Reading a minibinder against glutathione peroxidase, one change at a time

The target is glutathione peroxidase from an unclassified Candidatus Cardinium.

Target sequence: MHTNTAKDFSFTLLDGTLFKFSNQDVLVVNTASQCGFARQFNALQELHDRYHAQGFTVLGVSSQSFRKQEFDQPCEIAAAIKNKCNRVTFPITQLAAVRGKSIHPFYAWAATQVSLLGRPKWNFHKYLIGKDGRCITWFSSVTDPLAPNVIDAVEAALANQ

Starting binder sequence, the first parent sequence: MTLEERSEELLERMKEADAAELRSLFDEWMDVIDSAGEYGAEERKDYREVLYQILDEVEEALQ

Backbone model:
């Protein structure tokens, strides 16, 4: 059985460089700095800090797909995120669509890996991608990044060689 | 339990629910959101948007 994995896709980061999925566990989160859930940036940074040295990365995917709650330009996005969380060290992408006709290829692929409920419903939807590029699970916009089920899933992924 | 914790619990139950259960869980989650007076109106709006998007996609899939 031959299928795509997350490793077939990439994102352009705010600084113009590419993010590619490697042999690390990644929590892919569609973000919007003007959303009420933007308070989650702090918890995402804490999650990143806690596990990054063990082979885990948060990837923030800037998106306007839900009510256009993100700025248009990379410099504006970076400034707005800094305003919400004064220290964000995980990678942040330039704008990408997470639904609709212009959907980014990663999100089109991820939608085939989950049930209807597992597709992005709002800003701060989360996909956990394993070291092998498979979609392990998802967490909704309402799930805090430091919730026990998120922590358990990240630790389980890290323990899996 | 916080609004976040209650919302997560309801979402987990929705993952295993049939169509009749989904309607009941949607109504329950909406009541939880509306009763969370310690949260501001803008915060509750984000939770409602999540629920409405779930409903829209479920209804579309039943077409």
């Amino acid at each position: 059985m031959h299928t795509n994995t997350a490793k077939d896709f990439s994102f352009t980061l705010l600084d113009g460089t590419l993010f590619k999925f490697s042999n690390q566990d990644v929590l892919v989160v569609n973000t919007a700095s003007q959303c009420g859930f933007a308070r989650q940036f702090n918890a995402l940074q804490e999650l990143h800090d806690r596990y990054h040295a063990q082979g885990f990365t948060v990837l923030g995917v800037s998106s306007q797909s839900f009510r256009k709650q993100e700025f248009d330009q990379p410099c504006e996005i970076a400034a707005a995120i800094k305003n919400k969380c004064n220290r964000v060290t995980f990678p942040i992408t330039q704008l990408a669509a997470v639904r609709g006709k212009s959907i980014h290829p990663f999100y089109a692929w991820a939608a085939t890996q989950v049930s209807l409920l597992g597709r992005p419903k709002w800003n701060f939807h989360k996909y956990l991608i394993g070291k092998d590029g498979r979609c392990i699970t998802w967490f909704s916009s309402v799930t805090d990044p430091l919730a026990p089920n998120v922590i358990d899933a990240v630790e389980a992924a890290l323990a899996n060689q | 339990m916080t609004l976040e914790e209650r919302s997560e619990e309801l979402l987990e139950r929705m993952k295993e629910a049939d169509a009749a259960e989904l309607r009941s869980l949607f109504d329950e989650w909406m009541d939880v959101i509306d009763s969370a007076g310690e949260y501001g109106a803008e915060e509750r709006k984000d939770y409602r948007e999540v629920l409405y998007q779930i409903l829209d996609e479920v209804e579309e899939a039943l077409q």

Everything said here about structure and binding is a computed inference; none of it is an experimental observation.

1. The binder's Ile54, on its third helix, rests against the target's Leu117 and Lys121. What happens with leucine in place of Ile54? The change is predicted to be harmless, with no real gain or loss, so the parent sequence stays as it is. Leu54 touches the same two target residues. The likely reason is that the two side chains are equally greasy and equal in size, differing only in where they branch.

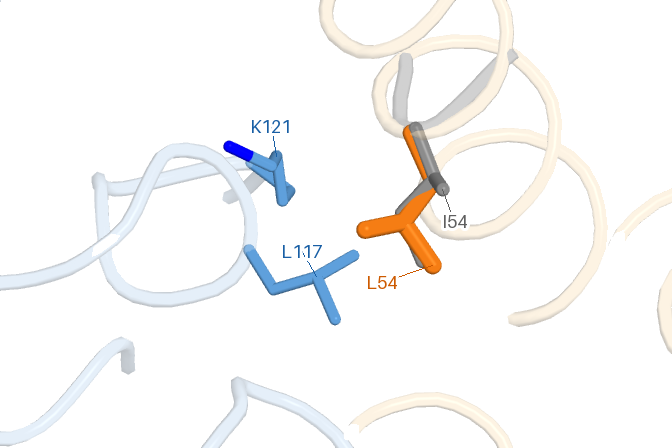
Leucine (orange) in place of the binder's Ile54 (gray), beside the target's Leu117 and Lys121 (blue). Here and below, any dashes link polar atoms that lie close in one sampled model; the text goes by what most predictions agree on, which may be fewer bonds.

2. Further along the same helix, what do two changes do together: methionine in place of Leu55 and aspartate in place of Glu57? The pair is computed to be strongly favorable, and both changes carry into the new parent sequence. Glu57 packs against the target's Leu116 and Lys121 and forms a salt bridge with Lys121. Asp57 keeps the salt bridge and the Leu116 contact but no longer packs on Lys121. Residue 55 has no steady target contact before or after. The contacts therefore don't explain so large a gain, and neither change can claim it alone.

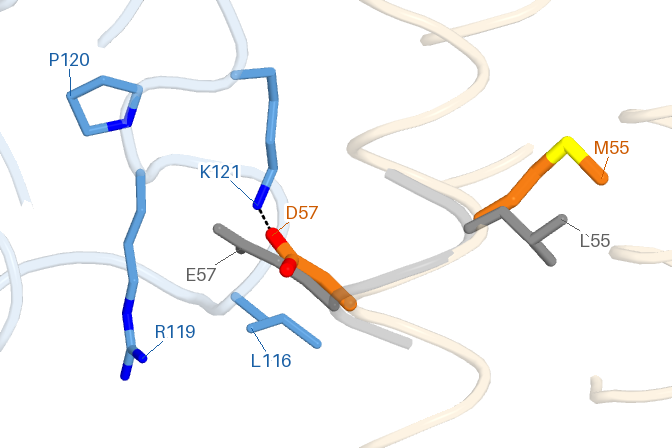
Methionine in place of Leu55 and aspartate in place of Glu57, near the target's Leu116 and Lys121.

3. Now the first helix, where the binder's Lys15 lies against the target's Trp138. What if its charge is reversed, with glutamate in place of Lys15? This design is predicted to be very harmful, and the parent sequence is kept. Glu15 still touches Trp138 and adds Leu117, yet the whole binder shifts. Ser7 loses its contact with Val142, and Glu8 loses its hydrogen bond to Asn149. The reversed charge probably suits this spot poorly, and the cost shows up in the neighbors.

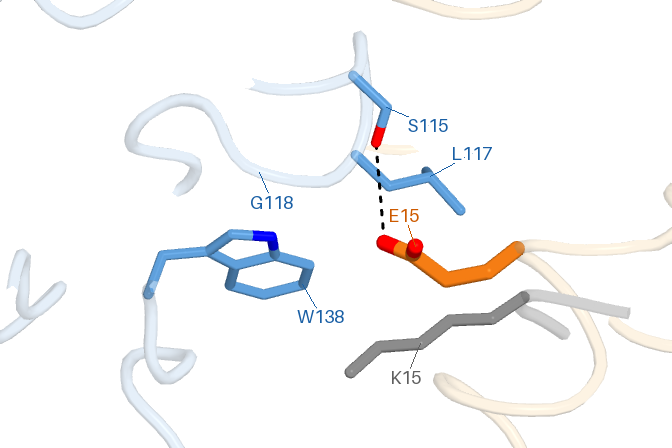
Glutamate in place of the binder's Lys15, near the target's Leu117 and Trp138.

4. Val50, in the middle of the third helix, packs on the target's Trp122 and Val142. Does a longer greasy side chain, leucine in place of Val50, serve better there? It is computed to be strongly unfavorable, so valine stays. Leu50 reaches Lys121, Trp122 and Ser141 but gives up Val142, while Ile54 loses Leu117. Other contacts appear nearby, so a simple count would mislead. The extra bulk may be more than this place accommodates.

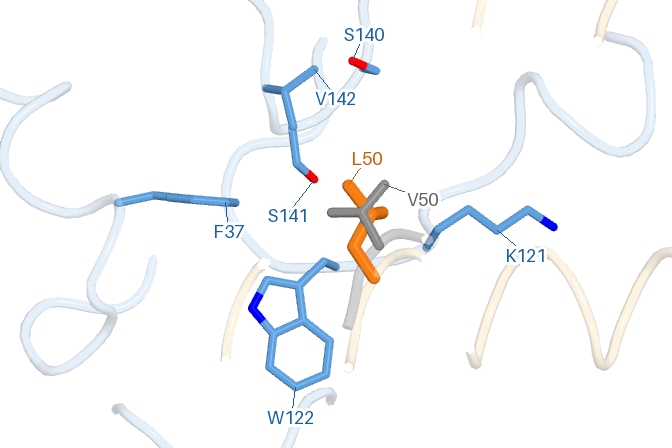
Leucine in place of the binder's Val50, near the target's Trp122, Ser141 and Val142.

5. Tyr47, also on the third helix, sits against the target's Phe37 and Val142. What does its hydroxyl contribute, if phenylalanine goes in place of Tyr47? The change is predicted to be helpful, and Phe47 joins the parent sequence. It holds both contacts, even though Glu43 nearby loses its salt bridge with Arg39. Tyr47 shows no hydrogen bond to the target, so a plausible reading is that a purely greasy ring is more at home between two greasy residues.

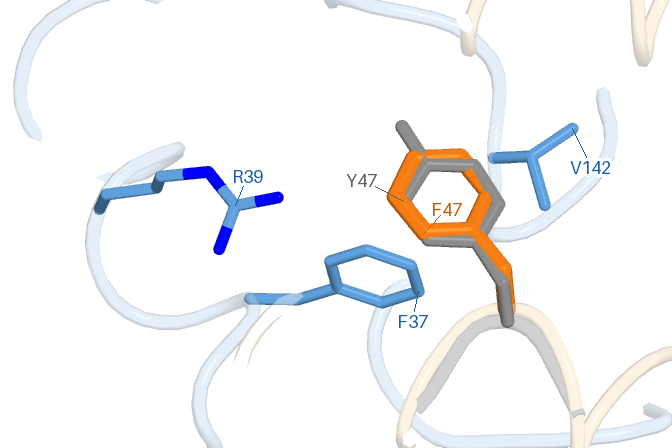
Phenylalanine in place of the binder's Tyr47, near the target's Phe37 and Val142.

6. Glu49 forms a salt bridge with the target's Arg67 and packs on Trp122. Can a shorter acid do the same work, with aspartate in place of Glu49? The result is computed to be unfavorable, and glutamate remains. Asp49 itself keeps both contacts. The losses are elsewhere: Asp46 drops its hydrogen bonds to the backbone of Gly36 and to Trp122, and Glu8 no longer packs on Thr143. Perhaps the shorter side chain holds its partners only at its neighbors' expense.

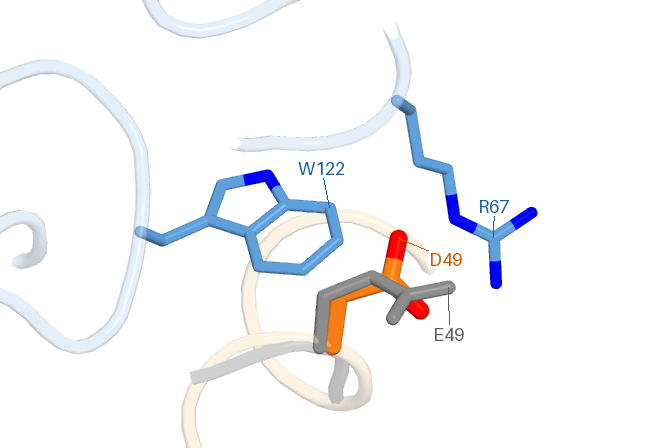
Aspartate in place of the binder's Glu49, near the target's Arg67 and Trp122.

7. One helical turn on from there, Gln53 hydrogen-bonds to the target's Arg99 and packs on Lys121. What follows from shortening it, with asparagine in place of Gln53? This one is predicted to be helpful, and Asn53 enters the parent sequence. The packing on Lys121 remains, but the hydrogen bond now goes to the backbone of Lys121 instead of to Arg99. The shorter amide seems better suited to that nearby polar backbone.

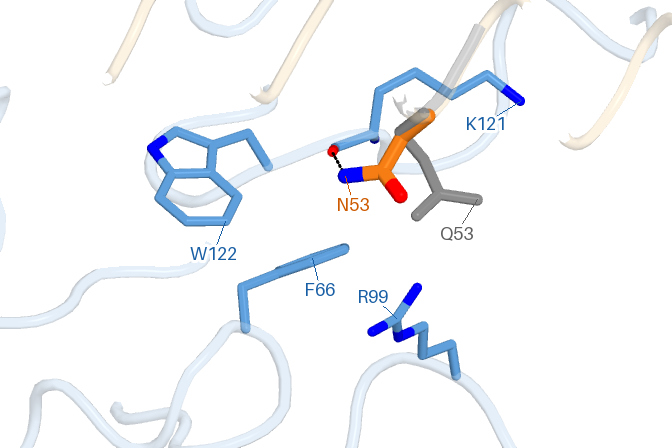
Asparagine in place of the binder's Gln53, near the target's Arg99 and Lys121.

8. Two residues at the fringe of the interface come next. Glu43 only just reaches the target's Arg39, and Ala61, near the end of the helix, only grazes Leu116. What do glutamine in place of Glu43 and tyrosine in place of Ala61 do together? The pair is predicted to be harmless, close to neutral, and is not carried forward. Gln43 has no steady contact, whereas Tyr61 packs on Leu116. A small loss and a small gain may cancel, though the design cannot separate them.

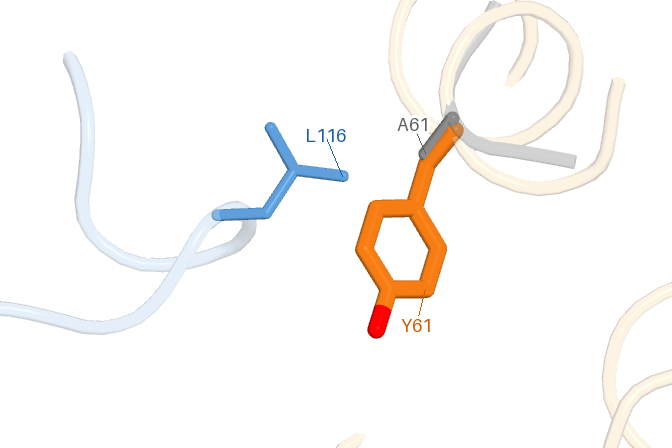
Tyrosine in place of the binder's Ala61, against the target's Leu116, in the design that also changes Glu43.

9. Leu11, on the first helix, packs against the target's Trp138. Would an aromatic ring make more of that partner, with phenylalanine in place of Leu11? It is computed to be strongly unfavorable, and leucine stays. Phe11 touches more of the target, adding Leu117 and Ser140 to Trp138, but Ile54 on the other helix loses Leu117. The larger ring probably takes room that Ile54 was using.

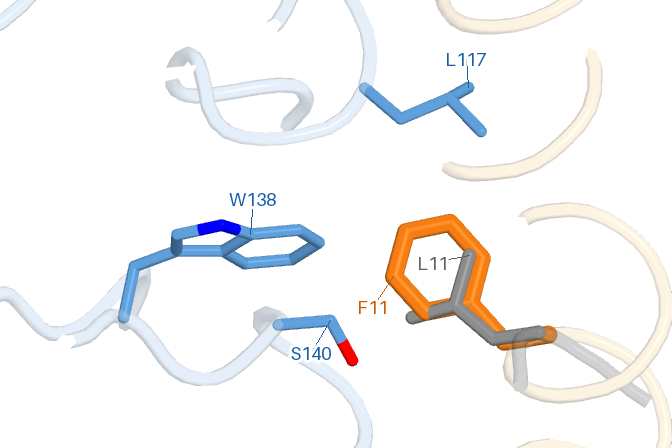
Phenylalanine in place of the binder's Leu11, near the target's Leu117, Trp138 and Ser140.

10. Asp46 hydrogen-bonds to the backbone of the target's Gly36 and to Trp122, and it also packs on Gly36 and Phe37. With greasy surface so close, how does isoleucine in place of Asp46 fare? The change is predicted to be harmful, and the parent sequence stands. Ile46 packs on Gly36, Phe37 and Trp122, but it cannot make the two hydrogen bonds through its side chain. Their loss is the likeliest reason, while Ile54 also loses its contact with Leu117.

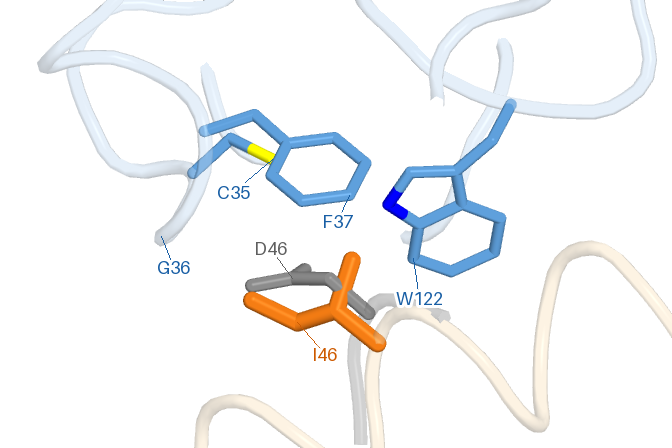
Isoleucine in place of the binder's Asp46, near the target's Gly36, Phe37 and Trp122.

11. Return to residue 53, now asparagine, with the target's positively charged Arg99 and Lys121 close by. Does a negative charge help, with aspartate in place of Asn53? It is computed to be unfavorable, so asparagine is kept. Asp53 gains a salt bridge with Arg99 and still packs on Lys121, but the hydrogen bond to the Lys121 backbone is gone. Here, that bond appears to be worth more than the new charge pairing.

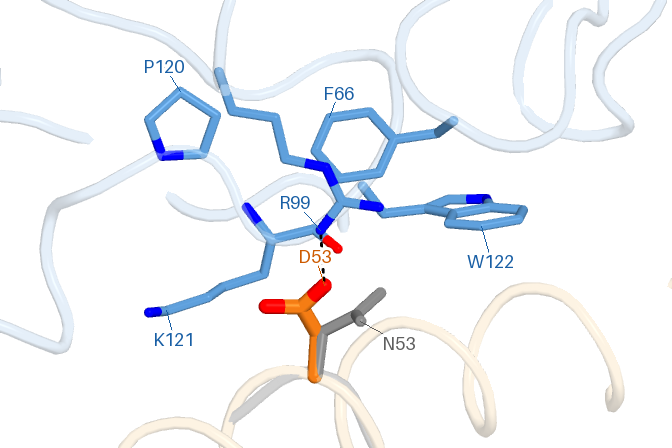
Aspartate in place of the binder's Asn53, near the target's Arg99 and Lys121.

12. What do two changes on different helices do together: isoleucine in place of Glu4, which forms a salt bridge with the target's Arg39, and tyrosine in place of Ile54? The pair is predicted to be harmful and is set aside. Tyr54 keeps Leu117 and Lys121 and adds a hydrogen bond to the backbone of Leu117. Ile4, however, has no charge to offer Arg39 and only grazes Val142, and Glu8 loses its bond to Asn149. The missing salt bridge is a reasonable suspect, but the blame cannot be divided.

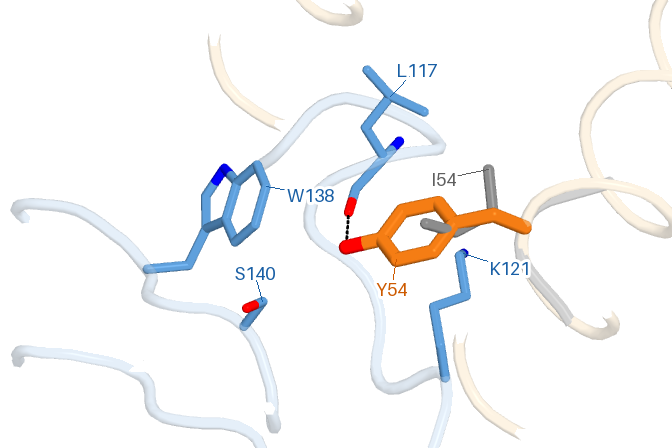
Tyrosine in place of the binder's Ile54, near the target's Leu117 and Lys121, in the design that also changes Glu4.

13. Asp57 entered the parent sequence alongside Met55. What if it alone is reversed, with glutamate in place of Asp57? The swap is predicted to be harmless, neither better nor worse to any real degree, and Asp57 stays. Glu57 regains its packing on Lys121 and keeps both Leu116 and the salt bridge. Either acid can pair with the positive charge of Lys121, which probably explains the tie. It also hints that Met55 mattered in the earlier gain, though the surrounding sequence has changed since.

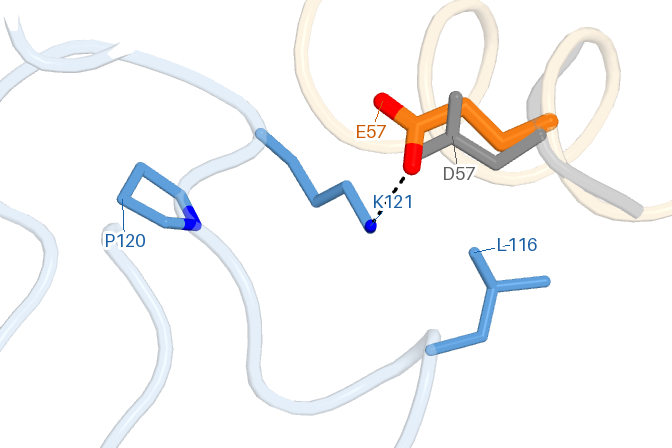
Glutamate in place of the binder's Asp57, near the target's Leu116 and Lys121.

14. Glu8 hydrogen-bonds to the target's Thr143 and Asn149, while Lys15 packs on Leu117 and Trp138. What becomes of the first helix with aspartate in place of Glu8 and glutamate in place of Lys15? The design is computed to be strongly unfavorable, and neither change is kept. The model finds no dependable placement for this binder, so its new contacts cannot be read. Glutamate at 15 was very harmful alone in an earlier parent sequence and may account for much of this; the share due to Asp8 is unknown.

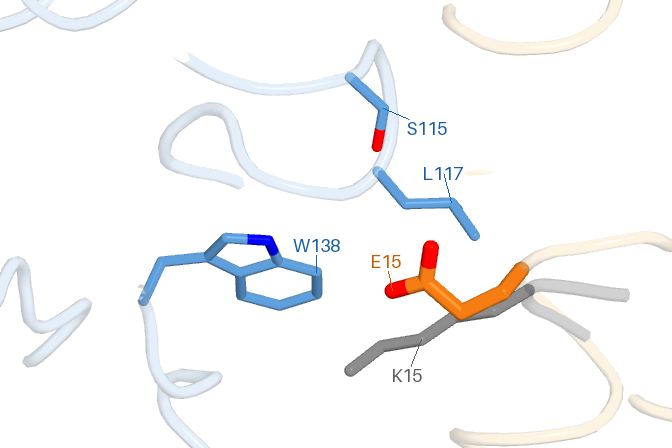
Glutamate in place of the binder's Lys15, laid onto the earlier pose near the target's Leu117 and Trp138.

15. What if two acids become bases, with arginine in place of Glu8 and lysine in place of Asp57? Together they are predicted to be very harmful, and the parent sequence is unchanged. Again no placement is reliable enough to show contacts. Lys57 would bring a positive charge toward the target's Lys121, where like charges repel, so that is one probable cost. How much Arg8 adds cannot be told.

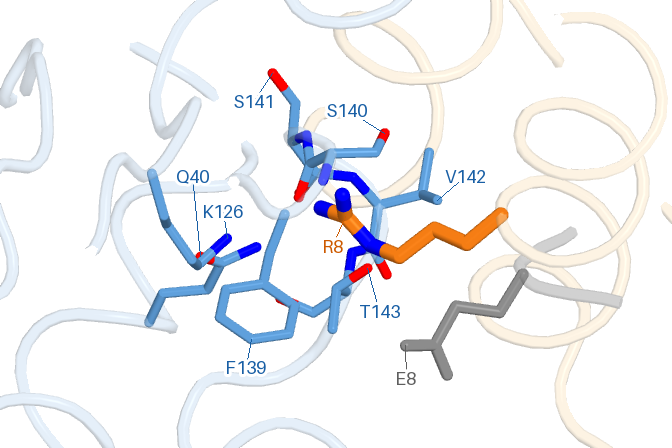
Arginine in place of the binder's Glu8, laid onto the earlier pose near the target's Thr143 and Val142.

16. Can bulk be traded between neighbors, with isoleucine in place of Val50 and valine in place of Ile54? The exchange is computed to be strongly unfavorable and goes no further. Ile50 packs on Phe37, Trp122 and Ser141 but loses Val142, and the smaller Val54 keeps Lys121 but loses Leu117. Leu11 also comes away from Trp138. Too much bulk at 50 and too little at 54 would fit this picture, although the two are not tested apart.

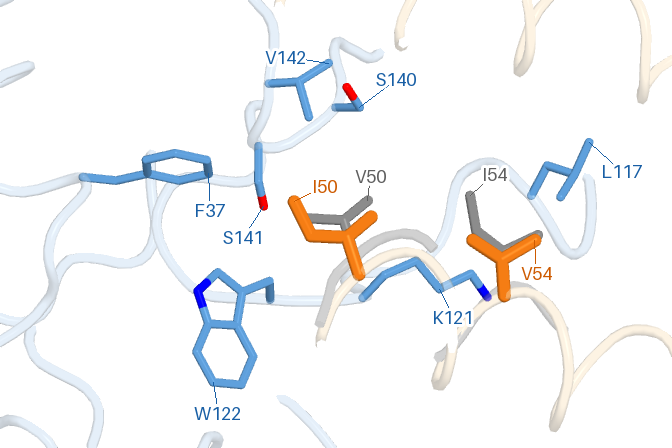
Isoleucine in place of Val50 and valine in place of Ile54 on the binder, near the target's Trp122, Val142 and Leu117.

17. Two acids near the target's Arg39 remain in the parent sequence: Glu4, in a salt bridge with it, and Glu43, just within reach. What do valine in place of Glu4 and tryptophan in place of Glu43 do? The pair is predicted to be very harmful, and both acids stay. Trp43 packs on Gly36 and Arg39, but Val4 merely grazes Val142 and Asp144. Losing the charge pairing at Arg39 is a likely part of the cost, with the split between the changes unresolved.

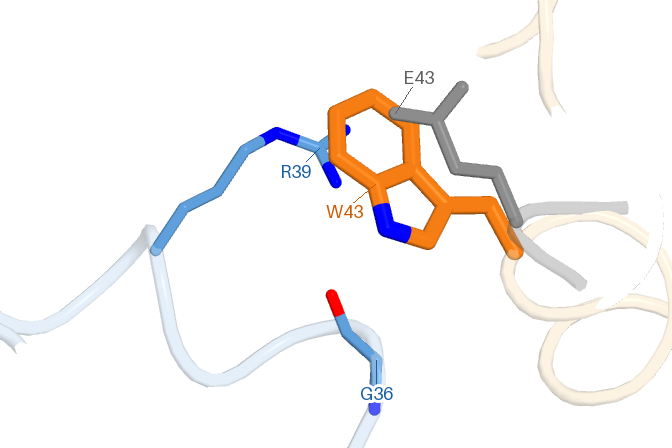
Tryptophan in place of the binder's Glu43, near the target's Gly36 and Arg39, in the design that also changes Glu4.

The best design overall is the parent sequence that gained Asn53. It differs from the start by Phe47, Asn53, Met55 and Asp57, and is computed to be far more favorable.

Final binder sequence: MTLEERSEELLERMKEADAAELRSLFDEWMDVIDSAGEYGAEERKDFREVLYNIMDDVEEALQ

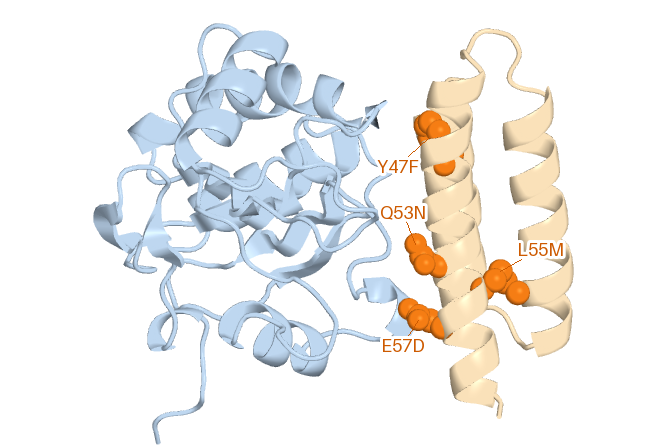
The whole modelled complex, with the target in pale blue, the binder in pale orange, and the side chains that differ from the start as orange spheres.

What does this target want from a binder? The predictions favor two helices sharing the work. On the first, Glu4 pairs with Arg39, Glu8 hydrogen-bonds to Thr143 and Asn149, and Leu11 and Lys15 cover Trp138. Phenylalanine at 11 and glutamate at 15 are best avoided. Replacements at 4 and 8 fared badly only in company, so the case for those acids is suggestive.

On the third helix, position 46 needs a side chain that can hydrogen-bond to Gly36 and Trp122, 47 a ring without a hydroxyl, and 49 the longer acid for Arg67. Position 50 favors compact valine, and 53 favors asparagine, which reaches the Lys121 backbone. Position 54 accepts isoleucine or leucine, while tyrosine and valine were tried only within losing pairs. Position 57 takes either acid to meet Lys121. Met55 came with a large predicted gain that its contacts do not explain. The broader lesson is that new contacts are a poor bargain when they disturb neighbors already in place.